The target is the copper chaperone CopZ from Alkalibaculum: MKKTRLCIDGIVDKETQDRVIHQLYNMNGIREAQLSSDKQAIEVIYDEKTSSEEINNHLQNNGYKIFK

The starting binder is an antibody Fv: VH: EVHLQQSGPELVKPGASVKMSCKTSGYSITYYSFHWMKQSHGKSLEWIGGINVATGETTYNQKFKVRATLTVGRSSSTAYMDLRSLTSEDSAVYYCVRRENYGNTRSEVWGAGTTVTVSS VL: DIVLTQSPGSLTVSLGQRATISCRASESLEFDEINFLHWYQQKPGQSPKLLIYRGSKLAFGIPARFNGSGSGTDFALTINPVEADDVATYFCQQDFDSSETFGGGTKLEIK

Predicted starting complex, target first:
Amino acid sequence: MKKTRLCIDGIVDKETQDRVIHQLYNMNGIREAQLSSDKQAIEVIYDEKTSSEEINNHLQNNGYKIFK
Amino acid sequence: EVHLQQSGPELVKPGASVKMSCKTSGYSITYYSFHWMKQSHGKSLEWIGGINVATGETTYNQKFKVRATLTVGRSSSTAYMDLRSLTSEDSAVYYCVRRENYGNTRSEVWGAGTTVTVSS
Amino acid sequence: DIVLTQSPGSLTVSLGQRATISCRASESLEFDEINFLHWYQQKPGQSPKLLIYRGSKLAFGIPARFNGSGSGTDFALTINPVEADDVATYFCQQDFDSSETFGGGTKLEIK
Repeated sequence: MKKTRLCIDGIVDKETQDRVIHQLYNMNGIREAQLSSDKQAIEVIYDEKTSSEEINNHLQNNGYKIFK
Repeated sequence: EVHLQQSGPELVKPGASVKMSCKTSGYSITYYSFHWMKQSHGKSLEWIGGINVATGETTYNQKFKVRATLTVGRSSSTAYMDLRSLTSEDSAVYYCVRRENYGNTRSEVWGAGTTVTVSS
Repeated sequence: DIVLTQSPGSLTVSLGQRATISCRASESLEFDEINFLHWYQQKPGQSPKLLIYRGSKLAFGIPARFNGSGSGTDFALTINPVEADDVATYFCQQDFDSSETFGGGTKLEIK
């Protein structure tokens, strides 16, 4: 298992948090997705069925802007 | 509120196949997967496999991979398991489980089970 | 496959007492402080029900007298106080890898 941190535009908004987490669970290989303790990012735990690049691409293809 | 209706009991001969169904009723607005579990009388549970409803991707317990096929009918909100080449060791109750994550919460709904009896 | 060993196999307690059920994993179930171990209750004649997920989080509608603890390879389910409605078999389950496994179960009875 691996972990990535996603800094997403507008993530302080509760509706955006819920939509991003829901969108992530539409992928294979997502084991855990949750808001970080500082509420600045979404932390994602994933397995070998996906990668950090695929996760980033999935969110960007669905209209989310990721910083980093 | 989500409810699962599993298909009725099956009495079959060795070597046969069964196709079990698990229909979702009620409504849900979240991502979910279906999982299938085997429980022989008086014993623990065995995970057979799971299917992601959004992608159609399946994951199988290697013990069952050759003989089990999981599918979903999205328009009918029904999960299916086809179990082939049955033996007396396959006599058990088979549960379907709808597993969903909403936010950081894991939630599960279990069907009442389908009893399969393989008679020699 | 990851083996889960539960102890005891059965347990008899008085109403109002504490019951503790152990689950030991053959490999660590922890990644990034998240434990991929879950607890289920199966009452006689019923389907299993999720009690605890990720080692210690209560599932929806589960009373606070159920408590999950532990990390890595050693986990416990504590029921305090035990009530008559708690007569059931309890299973631990892991989904740390791509293949899920269950413990052998612990039958709880009231004397």

The site spans a target helix carrying Tyr25 and Asn26, loops carrying Met1, Asn28 and Lys49, and strands carrying Lys2, Lys3, Arg31, Glu32, Gln34 and Ile45. The heavy chain mainly covers the helix and the loop after it, while the light chain covers the N-terminus and neighbouring strands. Numbering runs sequentially along each chain, not by an antibody scheme. Every structure and outcome here is computed, and none is measured in a lab.

## Candidate 1

The swaps are heavy-chain Tyr31→Phe and Asn101→Gly, and light-chain Asp95→Glu. Tyr31 and Asn101 both rest against target Tyr25, while Asp95 hydrogen-bonds through its backbone to target Arg31.

Affinity is estimated to be close to that of the starting design, which is kept. Phe31 shifts to target Asn26, and Gly101 only grazes the helix. Glu95 keeps the bond, as a backbone interaction needs no particular side chain.

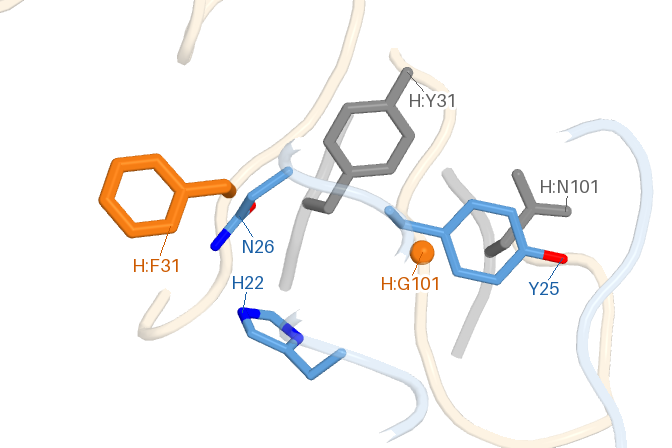
Heavy-chain Tyr31→Phe and Asn101→Gly near target His22, Tyr25 and Asn26, with old side chains gray, new ones orange and target residues blue. These views use one predicted model apiece and draw its polar contacts as dashes; the description keeps to bonds found in a majority of the models.

## Candidate 2

Next come heavy-chain Thr30→Leu and Glu57→Thr, with light-chain Asp95→Thr. Thr30 brushes target His22, Glu57 hydrogen-bonds to target Asn28, and Asp95 bonds to Arg31.

The prediction flags little change in affinity, so the start stays. Leu30 remains peripheral and both threonines preserve the old bonds, which may offset heavy-chain contacts lost at target Gln34 and Lys49.

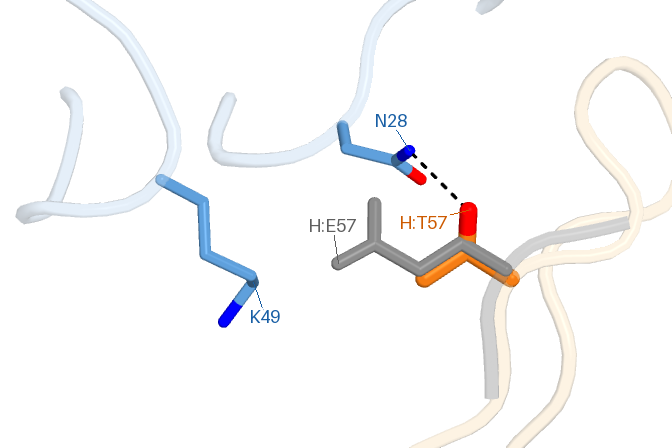
Heavy-chain Glu57→Thr beside target Asn28 and Lys49.

## Candidate 3

Heavy-chain Glu57→Ser joins light-chain Phe31→Glu and Asp32→Arg. Glu57 contacts target Asn28, Phe31 lies across target Met1, Lys2 and Ile45, and Asp32 forms a salt bridge with target Lys3.

Under these swaps, predicted binding is far worse, and no reliable binding arrangement emerges. Placing a charge on a greasy patch and an arginine opposite a lysine are both plausible causes.

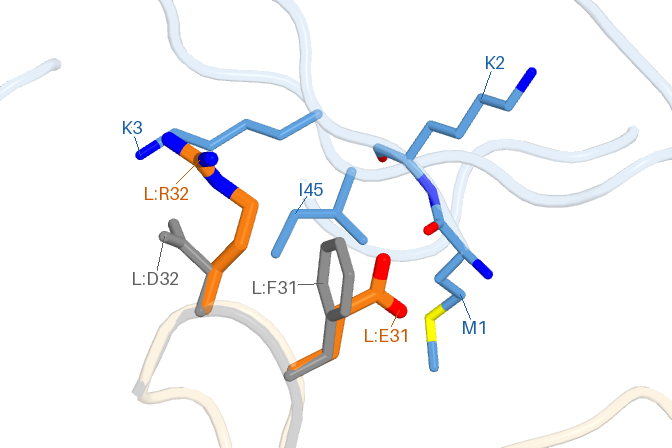
Light-chain Asp32→Arg and Phe31→Glu, overlaid on the earlier pose, near target Met1, Lys2, Lys3 and Ile45.

## Candidate 4

This candidate carries heavy-chain Tyr31→Lys with light-chain Phe36→Glu and Arg54→Leu. The old residues touch target Tyr25, Met1 and Glu32 respectively, the last through a salt bridge.

The modelled grip loosens sharply, and the binder's placement becomes uncertain. Losing aromatic packing and an ion pair together is probably too much, though the individual costs cannot be separated.

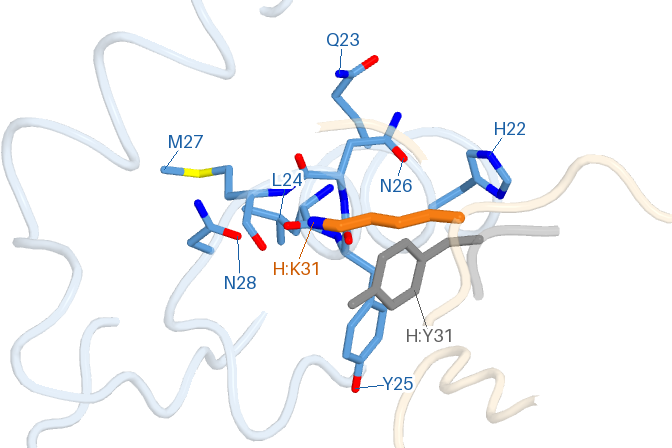
Heavy-chain Tyr31→Lys, overlaid on the earlier pose, beside target His22 through Asn28.

## Candidate 5

Heavy-chain Asn104→Tyr accompanies light-chain Asp95→Trp and Phe96→Glu. Asn104 leans on target Gln34. The light-chain pair both bond to target Arg31 through their backbones, and Phe96 also covers target Met1.

The computed effect on target engagement is a reduction. With no dependable pose, the reason is speculative: glutamate suits methionine poorly, and the new rings may crowd the interface.

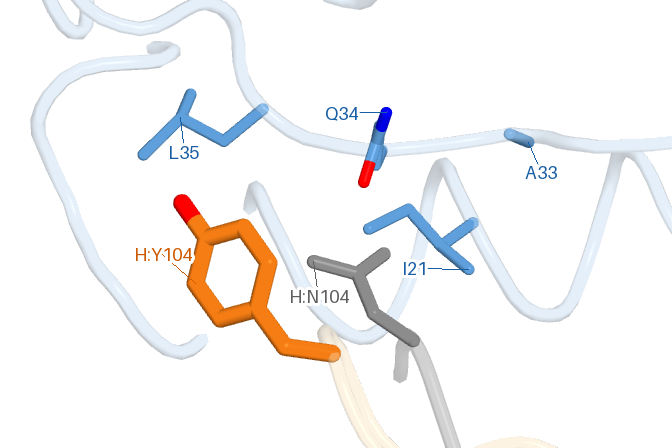
Heavy-chain Asn104→Tyr near target Ile21, Ala33, Gln34 and Leu35.

## Candidate 6

Here the swaps are heavy-chain Tyr31→Arg and light-chain Phe31→Ile. The tyrosine meets target Tyr25, and the phenylalanine spans target Met1, Lys2 and Ile45.

Affinity is estimated to be lower than that of the best design so far, again without a trustworthy pose. Isoleucine is hydrophobic but lacks a ring's broad face, which may matter here, although the arginine could also be responsible.

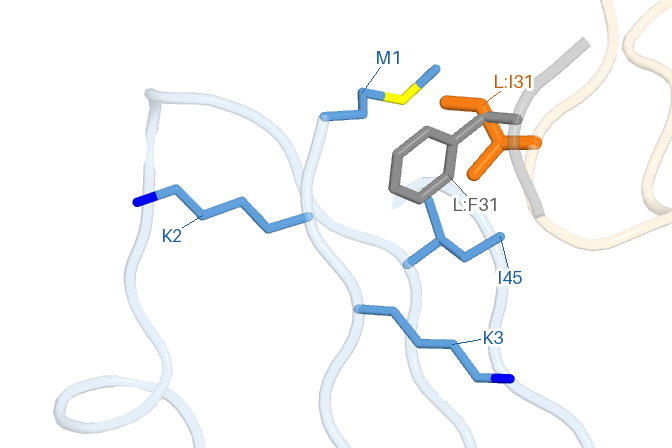
Light-chain Phe31→Ile against target Met1, Lys2, Lys3 and Ile45.

## Candidate 7

Heavy-chain Asn52→Lys and Asn104→Gly come with light-chain Phe36→Trp. Asn52 hydrogen-bonds to target Asn28, Asn104 touches target Gln34, and Phe36 sits on target Met1.

The prediction flags an affinity gain, making this the best design so far. Lys52 reaches the backbone of target Met27, Gly104 bonds through its backbone to target Glu32, and Trp36 covers Arg31 as well as Met1. Longer reach, a closer-fitting loop and a wider ring may all contribute.

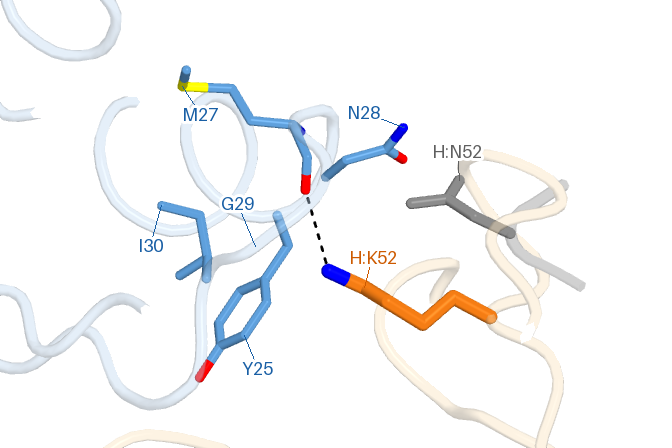
Heavy-chain Asn52→Lys beside target Tyr25, Met27, Asn28, Gly29 and Ile30.

## Candidate 8

On this new base, heavy-chain Asn101→Phe joins light-chain Phe31→Tyr and Phe96→Tyr. Asn101 has a backbone bond to target Tyr25. Both phenylalanines touch target Met1, with Phe31 extending to Lys2, Lys3 and Ile45.

Modelled binding is worse under these swaps. Light-chain Tyr31 adds hydrogen bonds to the target backbone, and Tyr96 stays on Met1. Phe101 now rests on Tyr25 without the backbone bond, and heavy-chain Tyr31 loses its contact there, perhaps displaced by the new ring.

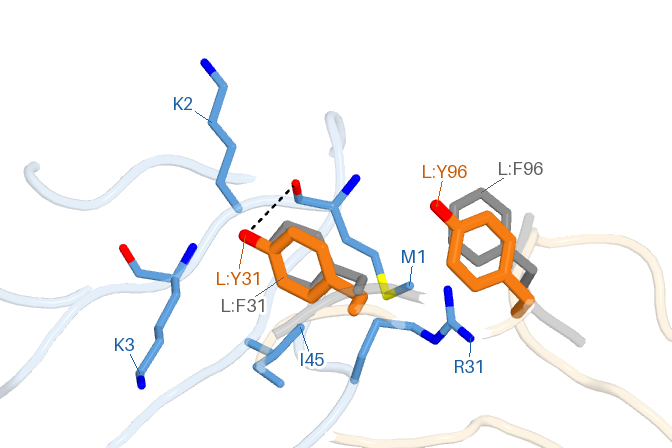
Light-chain Phe31→Tyr and Phe96→Tyr near target Met1, Lys2, Lys3, Arg31 and Ile45.

## Candidate 9

The swaps are heavy-chain Tyr102→Phe and light-chain Phe96→Asn and Asp97→Arg. Tyr102 hydrogen-bonds to target Asp18 and lies against Ile21 and Tyr25. Phe96 covers target Met1, while Asp97 skims Arg31.

The predicted grip loosens. Phe102 gives up Asp18 and Tyr25, Asn96 hardly reaches Met1, and Arg97 stays marginal. The lost contacts apparently outweigh a new salt bridge from light-chain Asp95 to target Arg31.

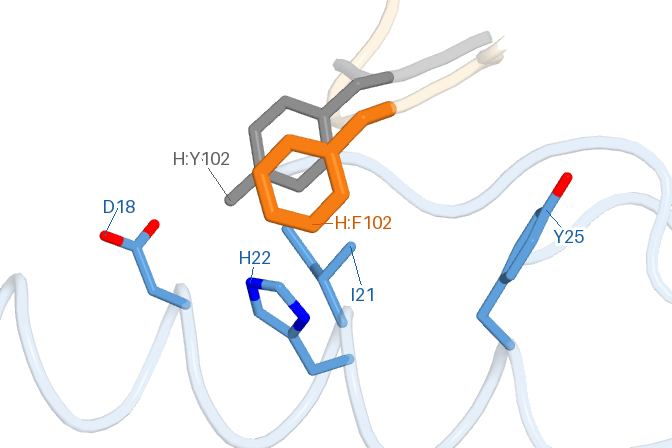
Heavy-chain Tyr102→Phe near target Asp18, Ile21, His22 and Tyr25.

## Candidate 10

These swaps are all heavy-chain: Ala54→Asn, Thr55→Val and Tyr102→Met. Ala54 grazes target Tyr25 and Asn26. Thr55 rests on target Asn26 and Met27 and bonds to Asn28, while Tyr102 contacts target Asp18, Ile21 and Tyr25.

Computed target engagement improves, and all three swaps carry forward. Asn54 gains a hydrogen bond to Asn26, Val55 keeps the packing without the bond, and Met102 settles on target His22. The new bond may help, but several contacts disappear, so the gain is only partly explained.

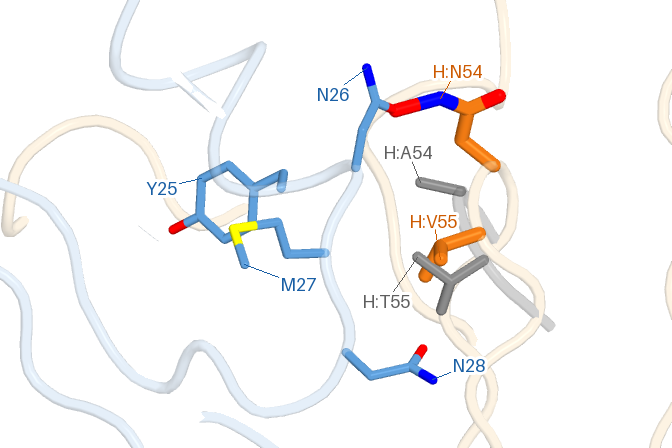
Heavy-chain Thr55→Val and Ala54→Asn beside target Tyr25, Asn26, Met27 and Asn28.

## Candidate 11

Heavy-chain Glu57→Leu joins light-chain Phe31→Tyr and Arg54→Lys. Glu57 touches target Asn28 and Gly29 and pairs with Lys49, but sits near the like-charged Asp47. Phe31 covers the target's N-terminal patch, and Arg54 pairs with target Glu32.

Estimated affinity is close to that of the best design so far, which stays. Leu57 keeps only Asn28, shedding attraction and repulsion in what may be an even trade. Tyr31 again bonds to the target backbone, and Lys54 preserves the salt bridge.

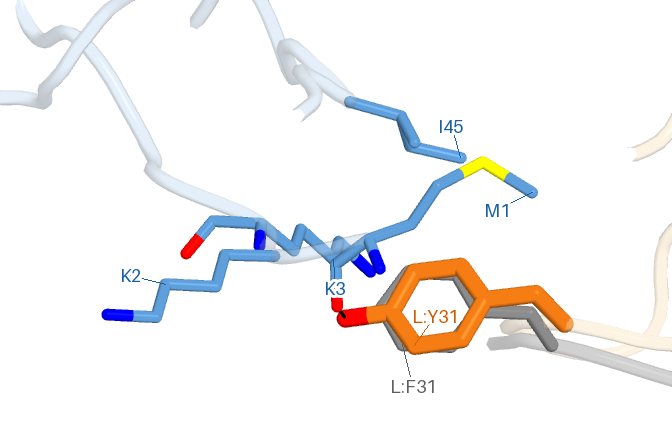
Light-chain Phe31→Tyr against target Met1, Lys2, Lys3 and Ile45.

## Candidate 12

Heavy-chain Asn101→Arg comes with light-chain Asp95→Thr and Phe96→Met. Asn101 lies against target Tyr25 and bonds to it. Both light-chain residues make backbone bonds to target Arg31, and Phe96 also covers Met1.

The prediction flags a large affinity loss. Arg101 leaves Tyr25 for a salt bridge with target Glu32. Thr95 keeps its bond, but Met96 retains only Met1, and light-chain Trp36 slips off Arg31. The new ion pair seems poor compensation for these losses.

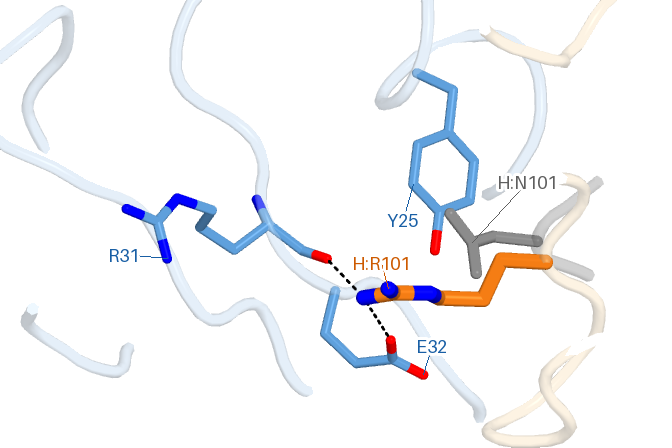
Heavy-chain Asn101→Arg near target Tyr25, Arg31 and Glu32.

## Candidate 13

Light-chain Phe31→Tyr returns, now with light-chain Ser98→Gly. Phe31 spans target Met1, Lys2, Lys3 and Ile45, whereas Ser98 only brushes target Arg31.

Predicted binding is essentially unaffected, and neither swap is kept. Gly98 stays peripheral, and Tyr31 bonds to the backbone of Met1 and Lys3. These bonds again bring no evident benefit, possibly because they merely replace bonds to water.

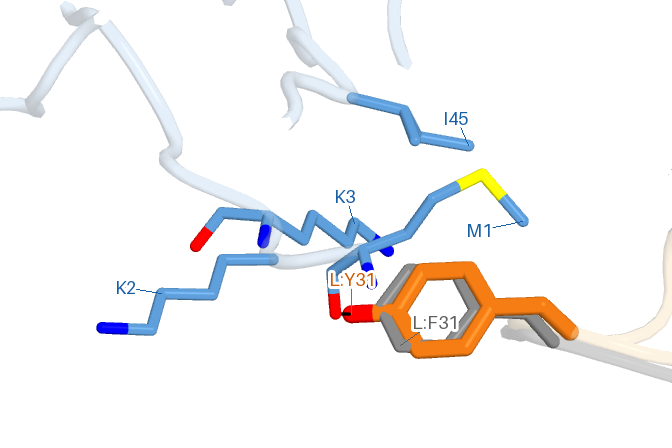
Light-chain Phe31→Tyr beside target Met1, Lys2, Lys3 and Ile45.

## Candidate 14

Heavy-chain Tyr31→Phe and Gly103→Ser accompany light-chain Phe96→Gln. Tyr31 touches target His22, and Gly103 lightly contacts target Ile21 and Glu32 through Gln34. Phe96 engages target Met1 and Arg31.

The modelled grip loosens. Heavy-chain Phe31 adds Tyr25 and Ser103 makes only light contacts, while Gln96 keeps Met1 but loses the bond to Arg31. That loss, or reduced loop flexibility without glycine, could explain the decline.

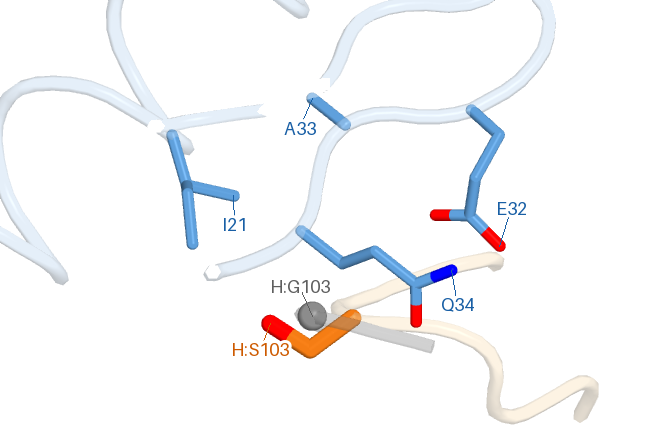
Heavy-chain Gly103→Ser near target Ile21, Glu32, Ala33 and Gln34.

## Candidate 15

The swaps are heavy-chain Glu100→Tyr and light-chain Asp97→Ser. Glu100 has no persistent partner on the target, and Asp97 skims target Arg31.

Computed engagement improves, giving a new best design so far. Tyr100 merely grazes target His22 and Ser97 stays marginal, so their own contacts do not explain it. The effect may be indirect: heavy-chain Ser33 and Lys52 now engage target Tyr25, and heavy-chain Met102 moves from His22 to Ile21.

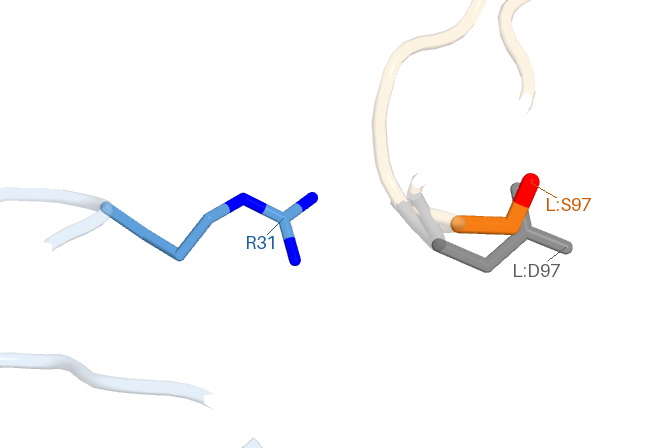
Light-chain Asp97→Ser beside target Arg31.

## Candidate 16

This candidate has heavy-chain Val55→Asn, Met102→Phe and Thr105→Leu. Val55 rests on target Asn26 and Met27. Met102 nestles among target Ile21, Tyr25, Ile30, Glu32 and Ala33, and Thr105 brushes Glu32.

Affinity is estimated to be lower than that of the best design so far. Asn55 trades packing for hydrogen bonds to Met27 and Asn28, and Leu105 makes no lasting contact. Phe102 keeps methionine's partners, so the trade at position 55 is a plausible cause, though a rigid ring may also fit less well.

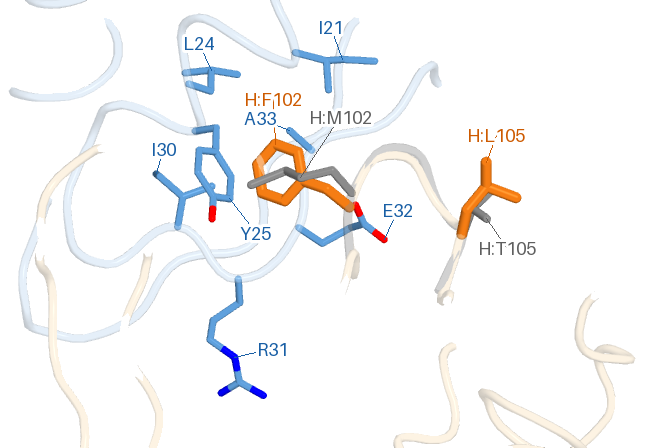
Heavy-chain Met102→Phe and Thr105→Leu near target Ile21, Leu24, Tyr25 and Ile30 through Ala33.

## Candidate 17

Heavy-chain Lys52→Asn and Met102→Tyr, with light-chain Trp36→Phe, restore starting residues. Lys52 lies on target Tyr25 and bonds to the backbone of Met27 and Ile30. Met102 sits between the target's helix and strand, and Trp36 covers target Met1, Arg31 and Ile45.

The prediction flags a steep affinity loss. Asn52 scarcely reaches the target, Tyr102 keeps only Ile21 and Tyr25, and Phe36 keeps only Met1. This suggests that the replaced residues matter as a group, without ranking them.

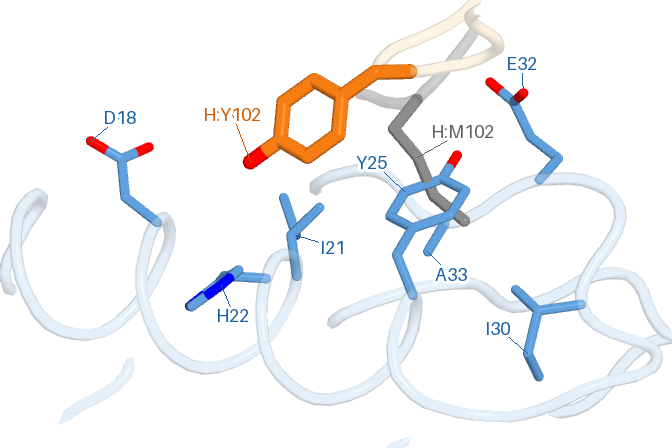
Heavy-chain Met102→Tyr near target Asp18, Ile21, His22, Tyr25, Ile30, Glu32 and Ala33.

## Candidate 18

Heavy-chain Gly104→Asn joins light-chain Phe31→Asp. Gly104 makes a backbone bond to target Glu32, and Phe31 spans target Met1, Lys2, Lys3 and Ile45.

Under these swaps, predicted binding is far worse. Asn104 keeps the bond and adds target Gln34, but Asp31 holds only Met1, and light-chain Trp36 loses Ile45. Lost aromatic packing is the likelier cause, since even beside the target's lysines the aspartate forms no salt bridge.

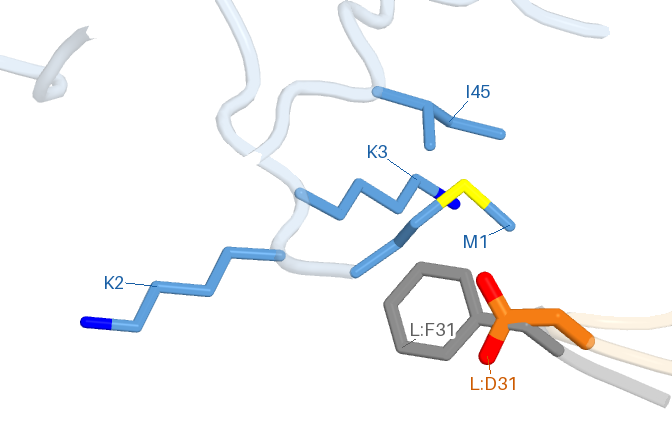
Light-chain Phe31→Asp against target Met1, Lys2, Lys3 and Ile45.

## The resulting design

The best overall is candidate 15, with a confidently modelled interface and far better predicted binding than the start. It carries heavy-chain Asn52→Lys, Ala54→Asn, Thr55→Val, Glu100→Tyr, Tyr102→Met and Asn104→Gly, plus light-chain Phe36→Trp and Asp97→Ser.

Its sequence is: VH: EVHLQQSGPELVKPGASVKMSCKTSGYSITYYSFHWMKQSHGKSLEWIGGIKVNVGETTYNQKFKVRATLTVGRSSSTAYMDLRSLTSEDSAVYYCVRRYNMGGTRSEVWGAGTTVTVSS VL: DIVLTQSPGSLTVSLGQRATISCRASESLEFDEINWLHWYQQKPGQSPKLLIYRGSKLAFGIPARFNGSGSGTDFALTINPVEADDVATYFCQQDFSSSETFGGGTKLEIK

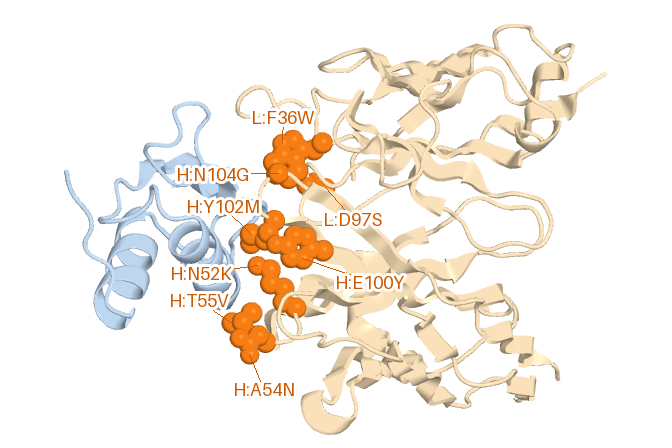
The final complex, with the target pale blue, the binder pale orange and side chains that differ from the start as orange spheres.

## What this target wants

The predictions favor aromatic cover over target Met1 and its surroundings: light-chain Phe31 or Tyr31, Trp36 and Phe96. Beside these, light-chain Asp32 supplies a negative charge for target Lys3, and light-chain Arg54 or Lys54 a positive one for target Glu32.

Around the target's helix, they favor heavy-chain Lys52 reaching backbone oxygens, Asn54 bonding to target Asn26, and Val55 packing alongside. Flexible, hydrophobic heavy-chain Met102 fits between helix and strand, and heavy-chain Gly103 and Gly104 bring the loop's backbone against that strand. Heavy-chain Tyr100 and light-chain Ser97 appear to help indirectly, while light-chain position 95, which bonds through its backbone, tolerates glutamate or threonine.

Because swaps are tested in groups, each preference is an inference. The predictions argue against replacing the light-chain rings with charged or non-aromatic side chains, disturbing light-chain Phe96, placing bulky residues at heavy-chain position 101, and giving up packing for an extra hydrogen bond or salt bridge.